User: The target is the YchJ-like middle NTF2-like domain-containing protein from Sutterella.

Target sequence: MLLVPKAKNLPKAKSSLSVGLCPCGSGRRFADCCGVYLSGGSQALGAPTPEALMRSRYSAYACGDDAYVLATWAPETRPSRLFEPGEARPKWMKLKVLGHSTAADGQSGEVHFRAVARTAHGALKMEEHSHFRRDEEGHWLYVSGEVLGT

Starting minibinder: QLKIKFEGLIALYYQLLKLLLKNDEKKKEIMEKFIEVYEEAKEKAKSSGSPEERSEKVHEAVRKFIKSLQ

In silico complex, binder last:
């Protein structure tokens, strides 16, 4: 099974994303939505809410920006890499945010979402309650998720 | 419904495995074993040093289990 894309064969999503709607489904253009955080500069790691962070991480998965996904991951739950060499990746198609909240002390939060991806084995439907916390510098980080389904 | 708290990437692995096994008569047994492997790895990793080391041990145990099904 061929699972490892060669570096020259990796998708270059920047031009498609820079002119199009944000993959997160907000209805805004990528450059004005998740691209603010993914394209970096002083706004990197600057997603201001759990929802904004979750949307930006989804967009990062969709465009193959592993560095952003890992940089926004709490150390206690962070993997060393997202996928094994040669592993096929889901192609993310749709995100719907169903709910979000921040704790009264402002230090933790949750997002409830559904997402759909294409895979070699069919459509992947995912529903998760995701948990977020602030680090000591006030950046939102992803911690964990509760998976729903039969 | 089953509700399990995962370290996020493991949640994705769970859903991918579930999809892979959608027509497999051993799906329930295998998915229960996945959870067992995950919980055991979490318990064993508590004796590791840094949070990153603990997290990687859990991820490697889950990856090893998935590979064993192929």
């Amino acid at each position: 099974m061929l699972l490892v894309p060669k570096a020259k064969n990796l998708p270059k999503a920047k031009s498609s994303l820079s002119v199009g709607l944000c993959p997160c489904g907000s209805g805004r253009r990528f450059a004005d939505c998740c691209g603010v955080y993914l394209s970096g500069g002083s706004q990197a790691l600057g997603a201001p809410t759990p929802e904004a962070l979750m949307r930006s991480r989804y967009s990062a998965y969709a465009c193959g920006d592993d560095a952003y996904v890992l940089a926004t991951w709490a150390p206690e739950t962070r993997p060393s890499r997202l996928f094994e060499p040669g592993e096929a990746r889901p192609k993310w198609m749709k995100l719907k945010v169903l709910g979000h909240s921040t704790a009264a002390d402002g230090q933790s939060g949750e997002v409830h979402f559904r997402a759909v991806a294409r895979t070699a084995h069919g459509a992947l439907k995912m529903e998760e309650h995701s948990h977020f916390r602030r680090d000591e510098e006030g950046h939102w980080l992803y911690v964990s998720g509760e998976v729903l389904g039969t | 419904q089953l509700k399990i708290k995962f370290e996020g990437l493991i949640a994705l692995y769970y859903q991918l495995l579930k999809l892979l096994l959608k027509n497999d008569e051993k799906k329930k047994e295998i998915m229960e074993k996945f959870i067992e492997v995950y919980e055991e790895a979490k318990e064993k990793a508590k004796s590791s040093g840094s949070p990153e080391e603990r997290s990687e041990k859990v991820h490697e145990a889950v990856r090893k289990f998935i590979k064993s099904l192929q």

Reply: Every structure and outcome here comes from computational prediction, and none from laboratory measurement.

User: What verdict would you give F6Q with L16V?

Reply: Unfavourable; predicted binding goes down, so the starting design remains the parent. In the binder's strand, Gln6 keeps the backbone hydrogen bond to target Gly145 but loses Phe6's packing on Val147. In the first helix, Leu16 rests on target Leu124, which the shorter Val16 only grazes. Both mutations remove hydrophobic contact, and either could be responsible.

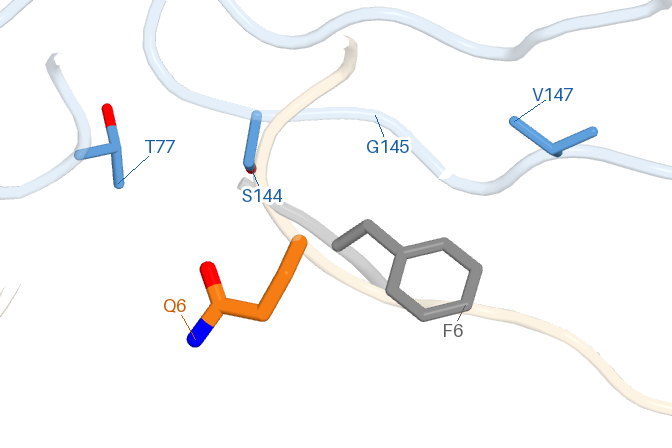
F6Q near target Ser144, Gly145 and Val147, with the old side chain gray, the new one orange and target residues blue. Throughout, dashed lines are the polar contacts of just the one model drawn; the description keeps to bonds found in a majority of the models.

User: What consequence does K22R have?

Reply: Essentially none; predicted binding is unchanged and the parent stays. In the loop after the binder's first helix, lysine and arginine both hydrogen-bond to the backbone of target His121, as suits two long, positive donors.

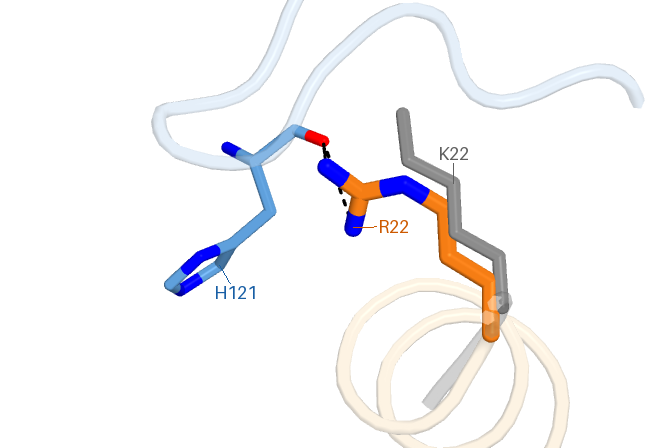
K22R beside target His121.

User: With L16I and L20K, is binding tightened or loosened?

Reply: Tightened, by the look of the prediction, and this becomes the parent. Binder Ile16 keeps target Leu124 and adds Pro90, so its branched shape may suit that nonpolar patch. Further along the helix, Lys20 lies against target His121 as leucine did, plausibly using its hydrocarbon stem. Binder Gln15 also gains contact with Leu124. The credit belongs to the pair.

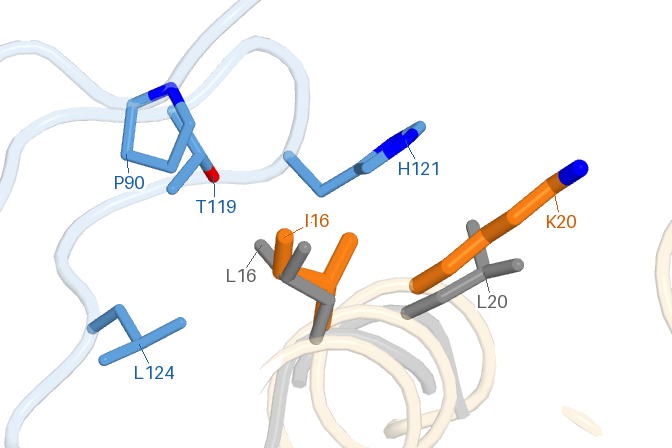
L16I and L20K with target Pro90, Thr119, His121 and Leu124.

User: Is binding lower or higher after Q1F and G8Q?

Reply: Far lower in the prediction, with no reliable bound arrangement, so the parent stays. In the parent, Gln1 at the binder's tip touches target Thr150, while Gly8, in the loop after the strand, brushes Trp73, Tyr142 and Ser144. A side chain at position 8 might crowd that spot or hinder the turn, but Q1F could contribute too.

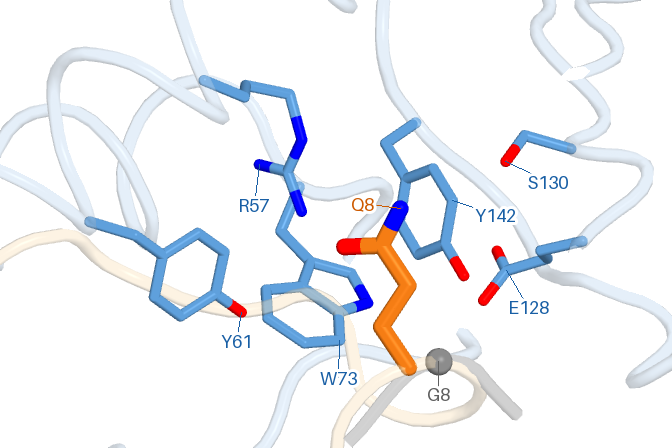
G8Q overlaid on the parent's pose, near target Trp73, Glu128 and Tyr142.

User: How would you judge K3H with K20T?

Reply: Unfavourable; computed binding goes down, and neither is kept. In the binder's strand, His3 reaches target Leu148 where Lys3 had no stable contact. Thr20 still meets target His121, but binder Gln15 and Ile16 both lose Leu124. That loss along the helix may outweigh the strand's gain.

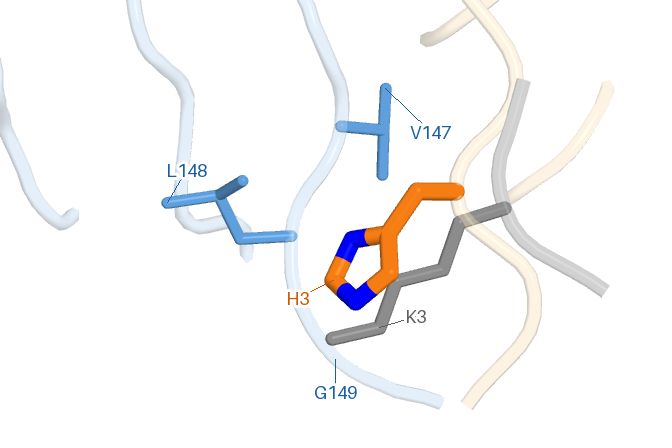
K3H beside target Val147, Leu148 and Gly149.

User: What does K20F do to binding?

Reply: Predicted binding becomes weaker, so Lys20 stays. The phenylalanine also lies against target His121, but binder Gln15 trades target Leu124 for Met126, and binder Tyr13 loses its hydrogen bond to the backbone of target Leu82. A rigid ring may seat the helix less well than flexible lysine.

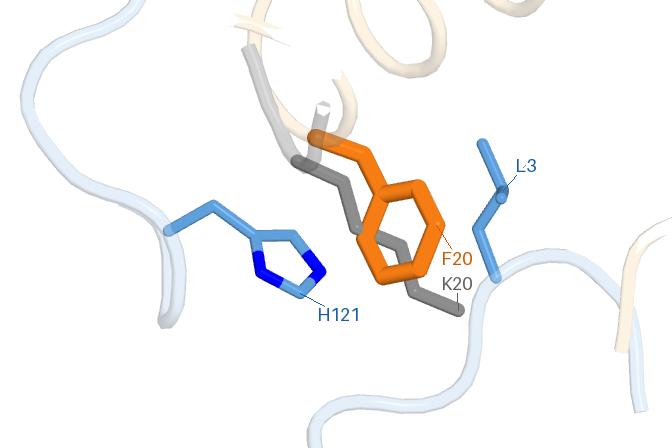
K20F with target Leu3 and His121.

User: Does K20H tighten or loosen it?

Reply: It loosens it, going by the model, and is dropped. Binder His20 keeps the contact with target His121 and even adds a hydrogen bond, yet binder Gln15 and Ile16 come away from target Leu124. A local bond apparently fails to make up for poorer packing nearby.

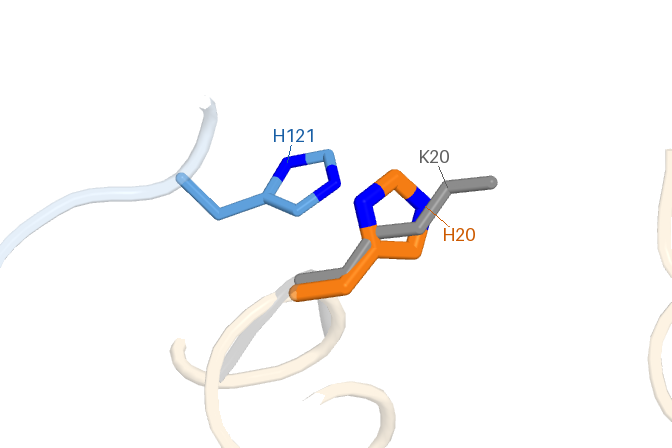
K20H beside target His121.

User: Is binding lower or higher with I16P and K20R?

Reply: Much lower, as predicted, and no convincing complex forms, so the parent stays. Its Ile16 covers target Pro90 and Leu124, and its Lys20 meets His121. Proline lacks the backbone NH that a helix needs, making it the likelier culprit, though arginine's effect is not isolated.

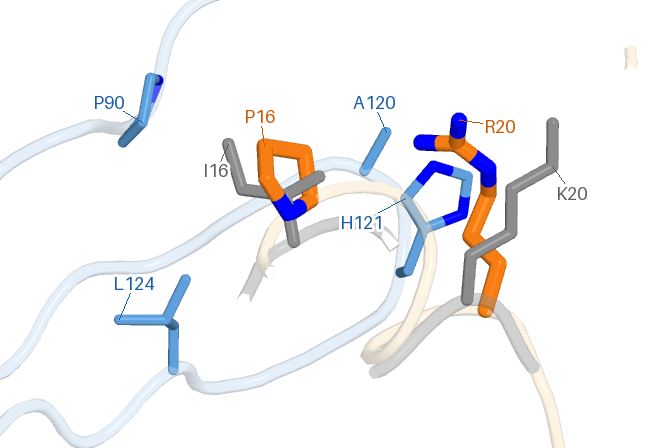
I16P and K20R overlaid on the parent's pose, with target Pro90, His121 and Leu124.

User: What is your verdict on E7W with L19V?

Reply: Favourable; predicted binding goes up, giving a new parent. In the binder's loop, Trp7 sits on target Thr77 as glutamate did, with a broader, uncharged surface. In the helix, the smaller Val19 keeps leucine's contacts with target His121 through Leu124, and binder Lys22 recovers its hydrogen bond to the His121 backbone. A closer fit is plausible, but the contacts do not show which mutation helps.

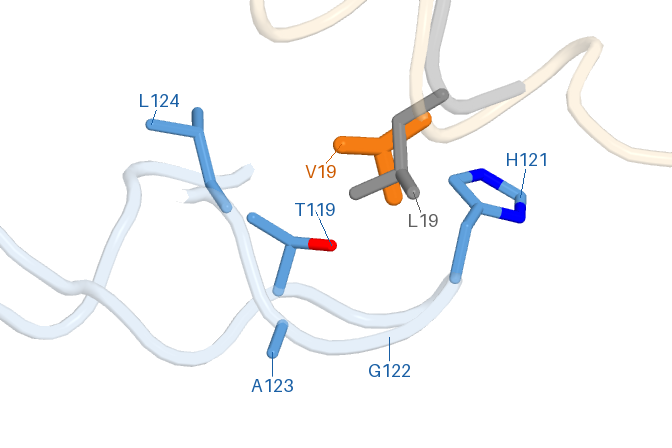
L19V against target His121, Gly122, Ala123 and Leu124.

User: What follows from K20E with R63N?

Reply: Predicted binding becomes far weaker, with no dependable placement of the binder, and both are dropped. In the parent's third helix, Arg63 forms a salt bridge with target Glu84 and a hydrogen bond to the Arg81 backbone. Short, neutral asparagine cannot make that salt bridge, while Glu20 reverses the charge beside target His121. Either could be costly.

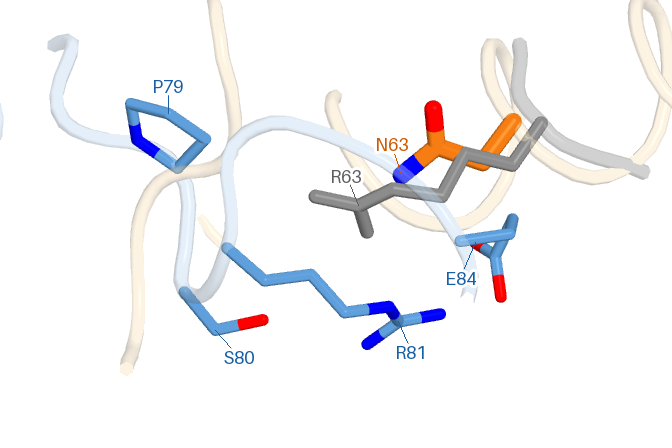
R63N overlaid on the parent's pose, near target Ser80, Arg81 and Glu84.

User: Do I16M and S55N tighten or loosen binding?

Reply: They loosen it, according to the prediction, so the parent stays. Binder Met16 reaches target Phe83 and Leu124 as well as Pro90. In the third helix, however, Asn55 keeps target Thr77 but loses serine's hydrogen bond to the Arg78 backbone. Binder Gly8 also loses target Tyr142, and binder Glu52 loses Pro75. The larger residue at 55 may nudge the binder away, though the mutations are not separated.

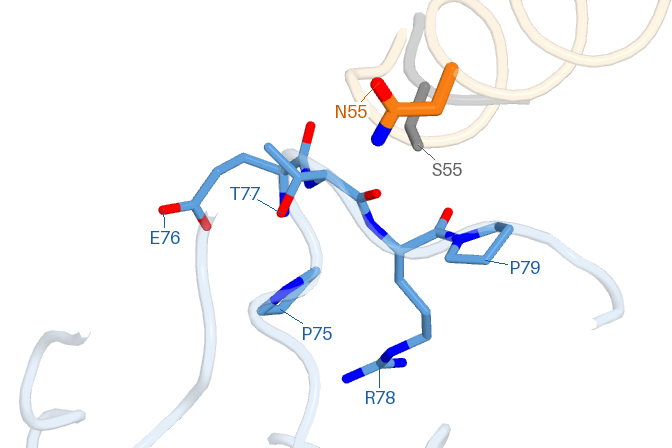
S55N beside the target loop from Pro75 to Pro79.

User: Is binding lower or higher after F6K and K22R?

Reply: Neither; the prediction is essentially the same, and the parent stays. Binder Arg22 again bonds to the target His121 backbone. Lys6 gives up the packing on target Val147 but keeps the backbone bond to Gly145. The ring at 6 seems dispensable, which casts suspicion on L16V in the first round.

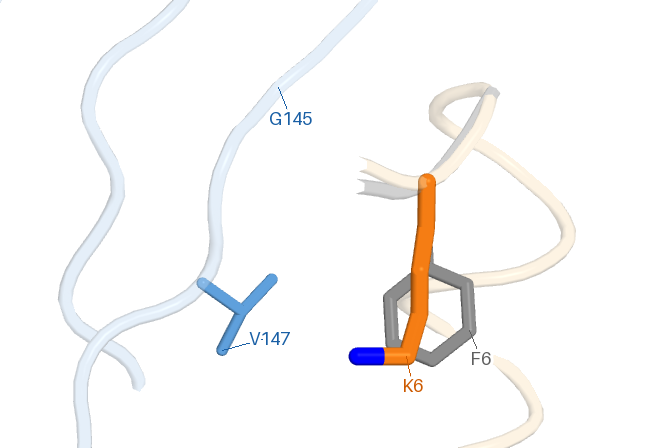
F6K beside target Gly145 and Val147.

User: How do you rate E56N with H59M?

Reply: Unfavourable; modelled binding goes down, and neither is kept. On the binder's third helix, Glu56 hydrogen-bonds to both the backbone and side chain of target Ser80, whereas Asn56 keeps only the backbone bond. Met59 replaces histidine's ring against target Pro79. Binder Gly8 and Glu52 again lose their contacts, suggesting a shift that cannot be assigned to one mutation.

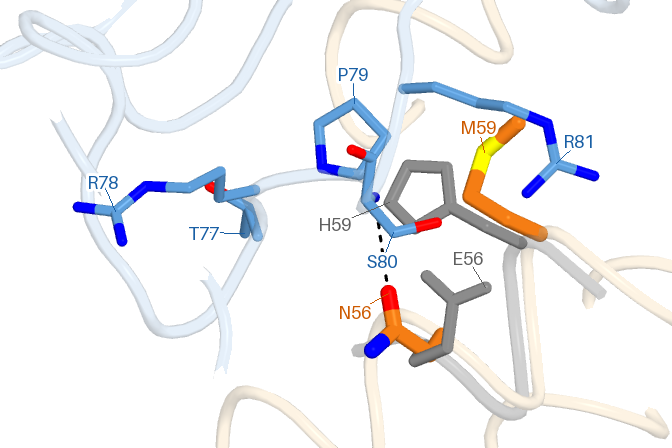
E56N and H59M near target Pro79, Ser80 and Arg81.

User: What effect does F6L have?

Reply: None to speak of; predicted binding is unchanged, so Phe6 stays. Binder Leu6 loses the packing on target Val147 while holding the backbone bond to Gly145. This position appears to work mainly through strand pairing, which many side chains allow.

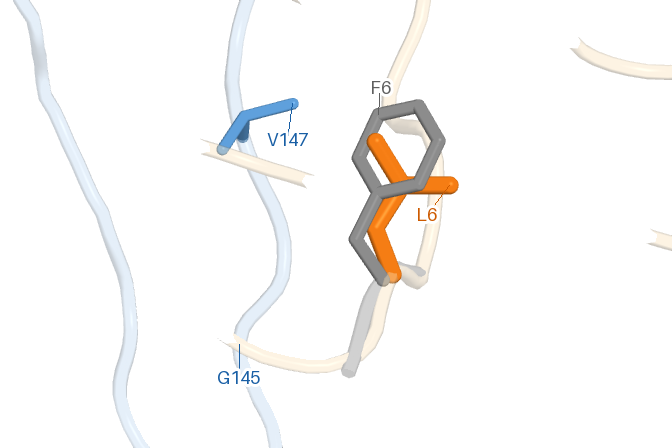
F6L beside target Gly145 and Val147.

User: With E56T and K67R, is binding tightened or loosened?

Reply: Seemingly neither, in the model, and the parent stays. Binder Thr56 loses glutamate's hydrogen bonds to target Ser80, and position 67, later in that helix, has no lasting target contact with either residue. The Ser80 bonds therefore look expendable, hinting that H59M mattered in the earlier pair.

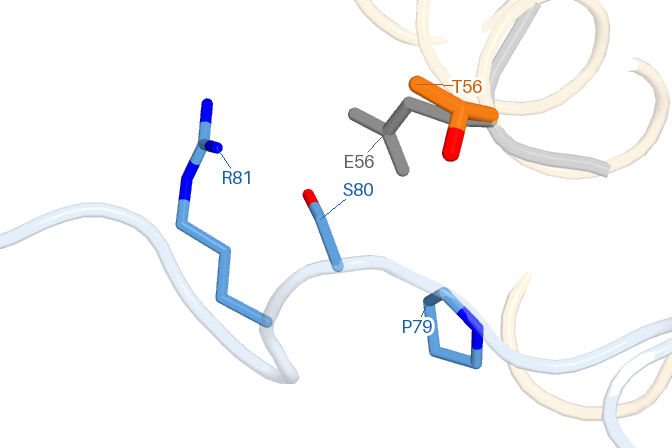
E56T near target Pro79, Ser80 and Arg81.

User: Is binding lower or higher after S55F?

Reply: Much lower, by prediction, so Ser55 stays. The binder's serine nestles against target Thr77 and bonds to the Arg78 backbone. Phenylalanine gives up both to lie on Arg78 and Pro79, and the contacts of binder Gly8 and Glu52 disappear, as they did in the round with Asn55. This site seems to need a small side chain.

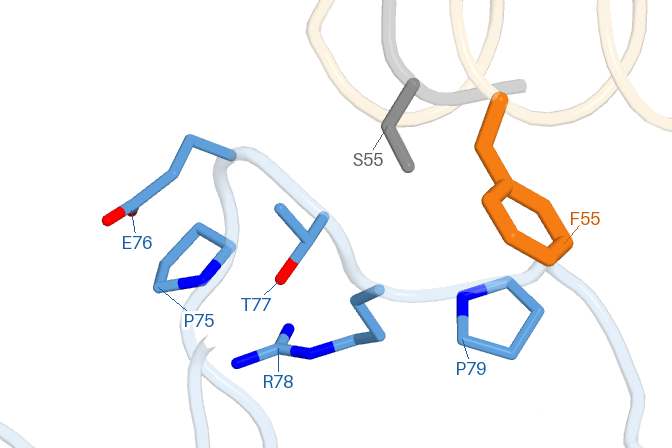
S55F beside the target loop from Pro75 to Pro79.

User: What verdict does K22L get?

Reply: Strongly unfavourable; predicted binding falls sharply, no trustworthy complex emerges, and the parent stays. Leucine's side chain cannot donate a hydrogen bond to the target His121 backbone as lysine and arginine can. That suggests a need for a long polar residue, although one bond hardly explains so large a drop.

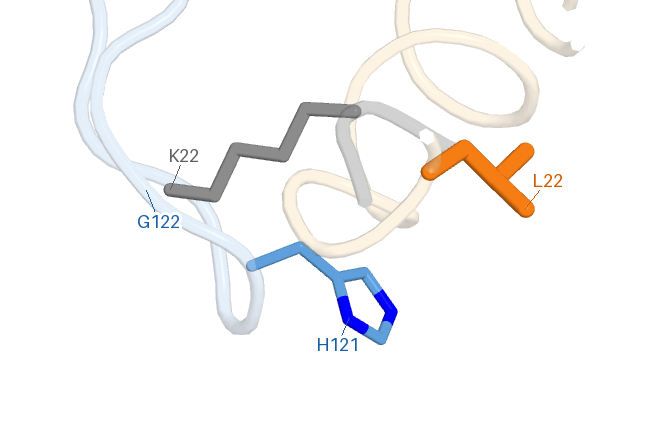
K22L overlaid on the parent's pose, near target His121 and Gly122.

User: What consequence does Q15F have?

Reply: Predicted binding becomes stronger, and the mutation is kept. In the binder's first helix, Gln15 touches target Leu124 and Met126; Phe15 keeps both and extends to Val147. An aromatic ring probably covers this hydrophobic strand surface better than a polar amide does.

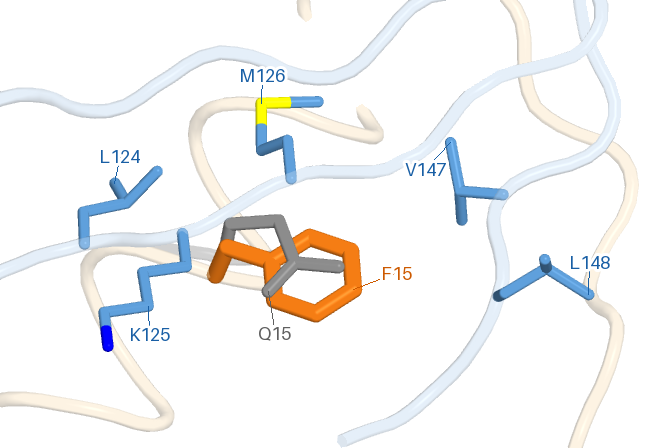
Q15F against target Leu124, Met126 and Val147.

User: Which design is best overall?

Reply: The one carrying E7W, Q15F, L16I, L19V and L20K, whose predicted binding is far better than the starting design's.

Final sequence: QLKIKFWGLIALYYFILKVKLKNDEKKKEIMEKFIEVYEEAKEKAKSSGSPEERSEKVHEAVRKFIKSLQ

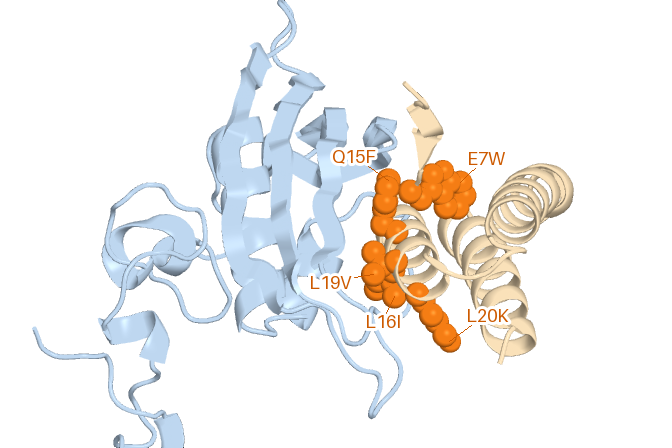
The final complex, with the target pale blue, the binder pale orange and side chains that differ from the start as orange spheres.

User: What does this target want from a binder?

Reply: The predictions favor a short strand paired through its backbone with target Gly145, Val147 and Gly149, with latitude in the side chain at binder position 6. In the following loop they favor keeping Gly8 and accept Trp7 against target Thr77.

On the first helix they favor nonpolar coverage: binder Leu9 and Leu12 against the target's Trp73, Leu82, Phe83 and Trp92, Phe15 over Leu124, Met126 and Val147, Ile16 on Pro90, and Val19 by His121 and Leu124. Next to target His121, they prefer lysine to phenylalanine or histidine at binder position 20, and lysine or arginine at 22.

On the third helix they favor small Ser55 against the target's Thr77 and Arg78, with His59 on Pro79 and Arg63 paired with Glu84; binder Glu56 seems replaceable.

The clearest things to avoid are bulk at 55, leucine at 22 and rings at 20. Proline at 16, a side chain at 8 and loss of Arg63 also look risky, but those mutations appear only in pairs, as do the gains involving positions 7, 16, 19 and 20.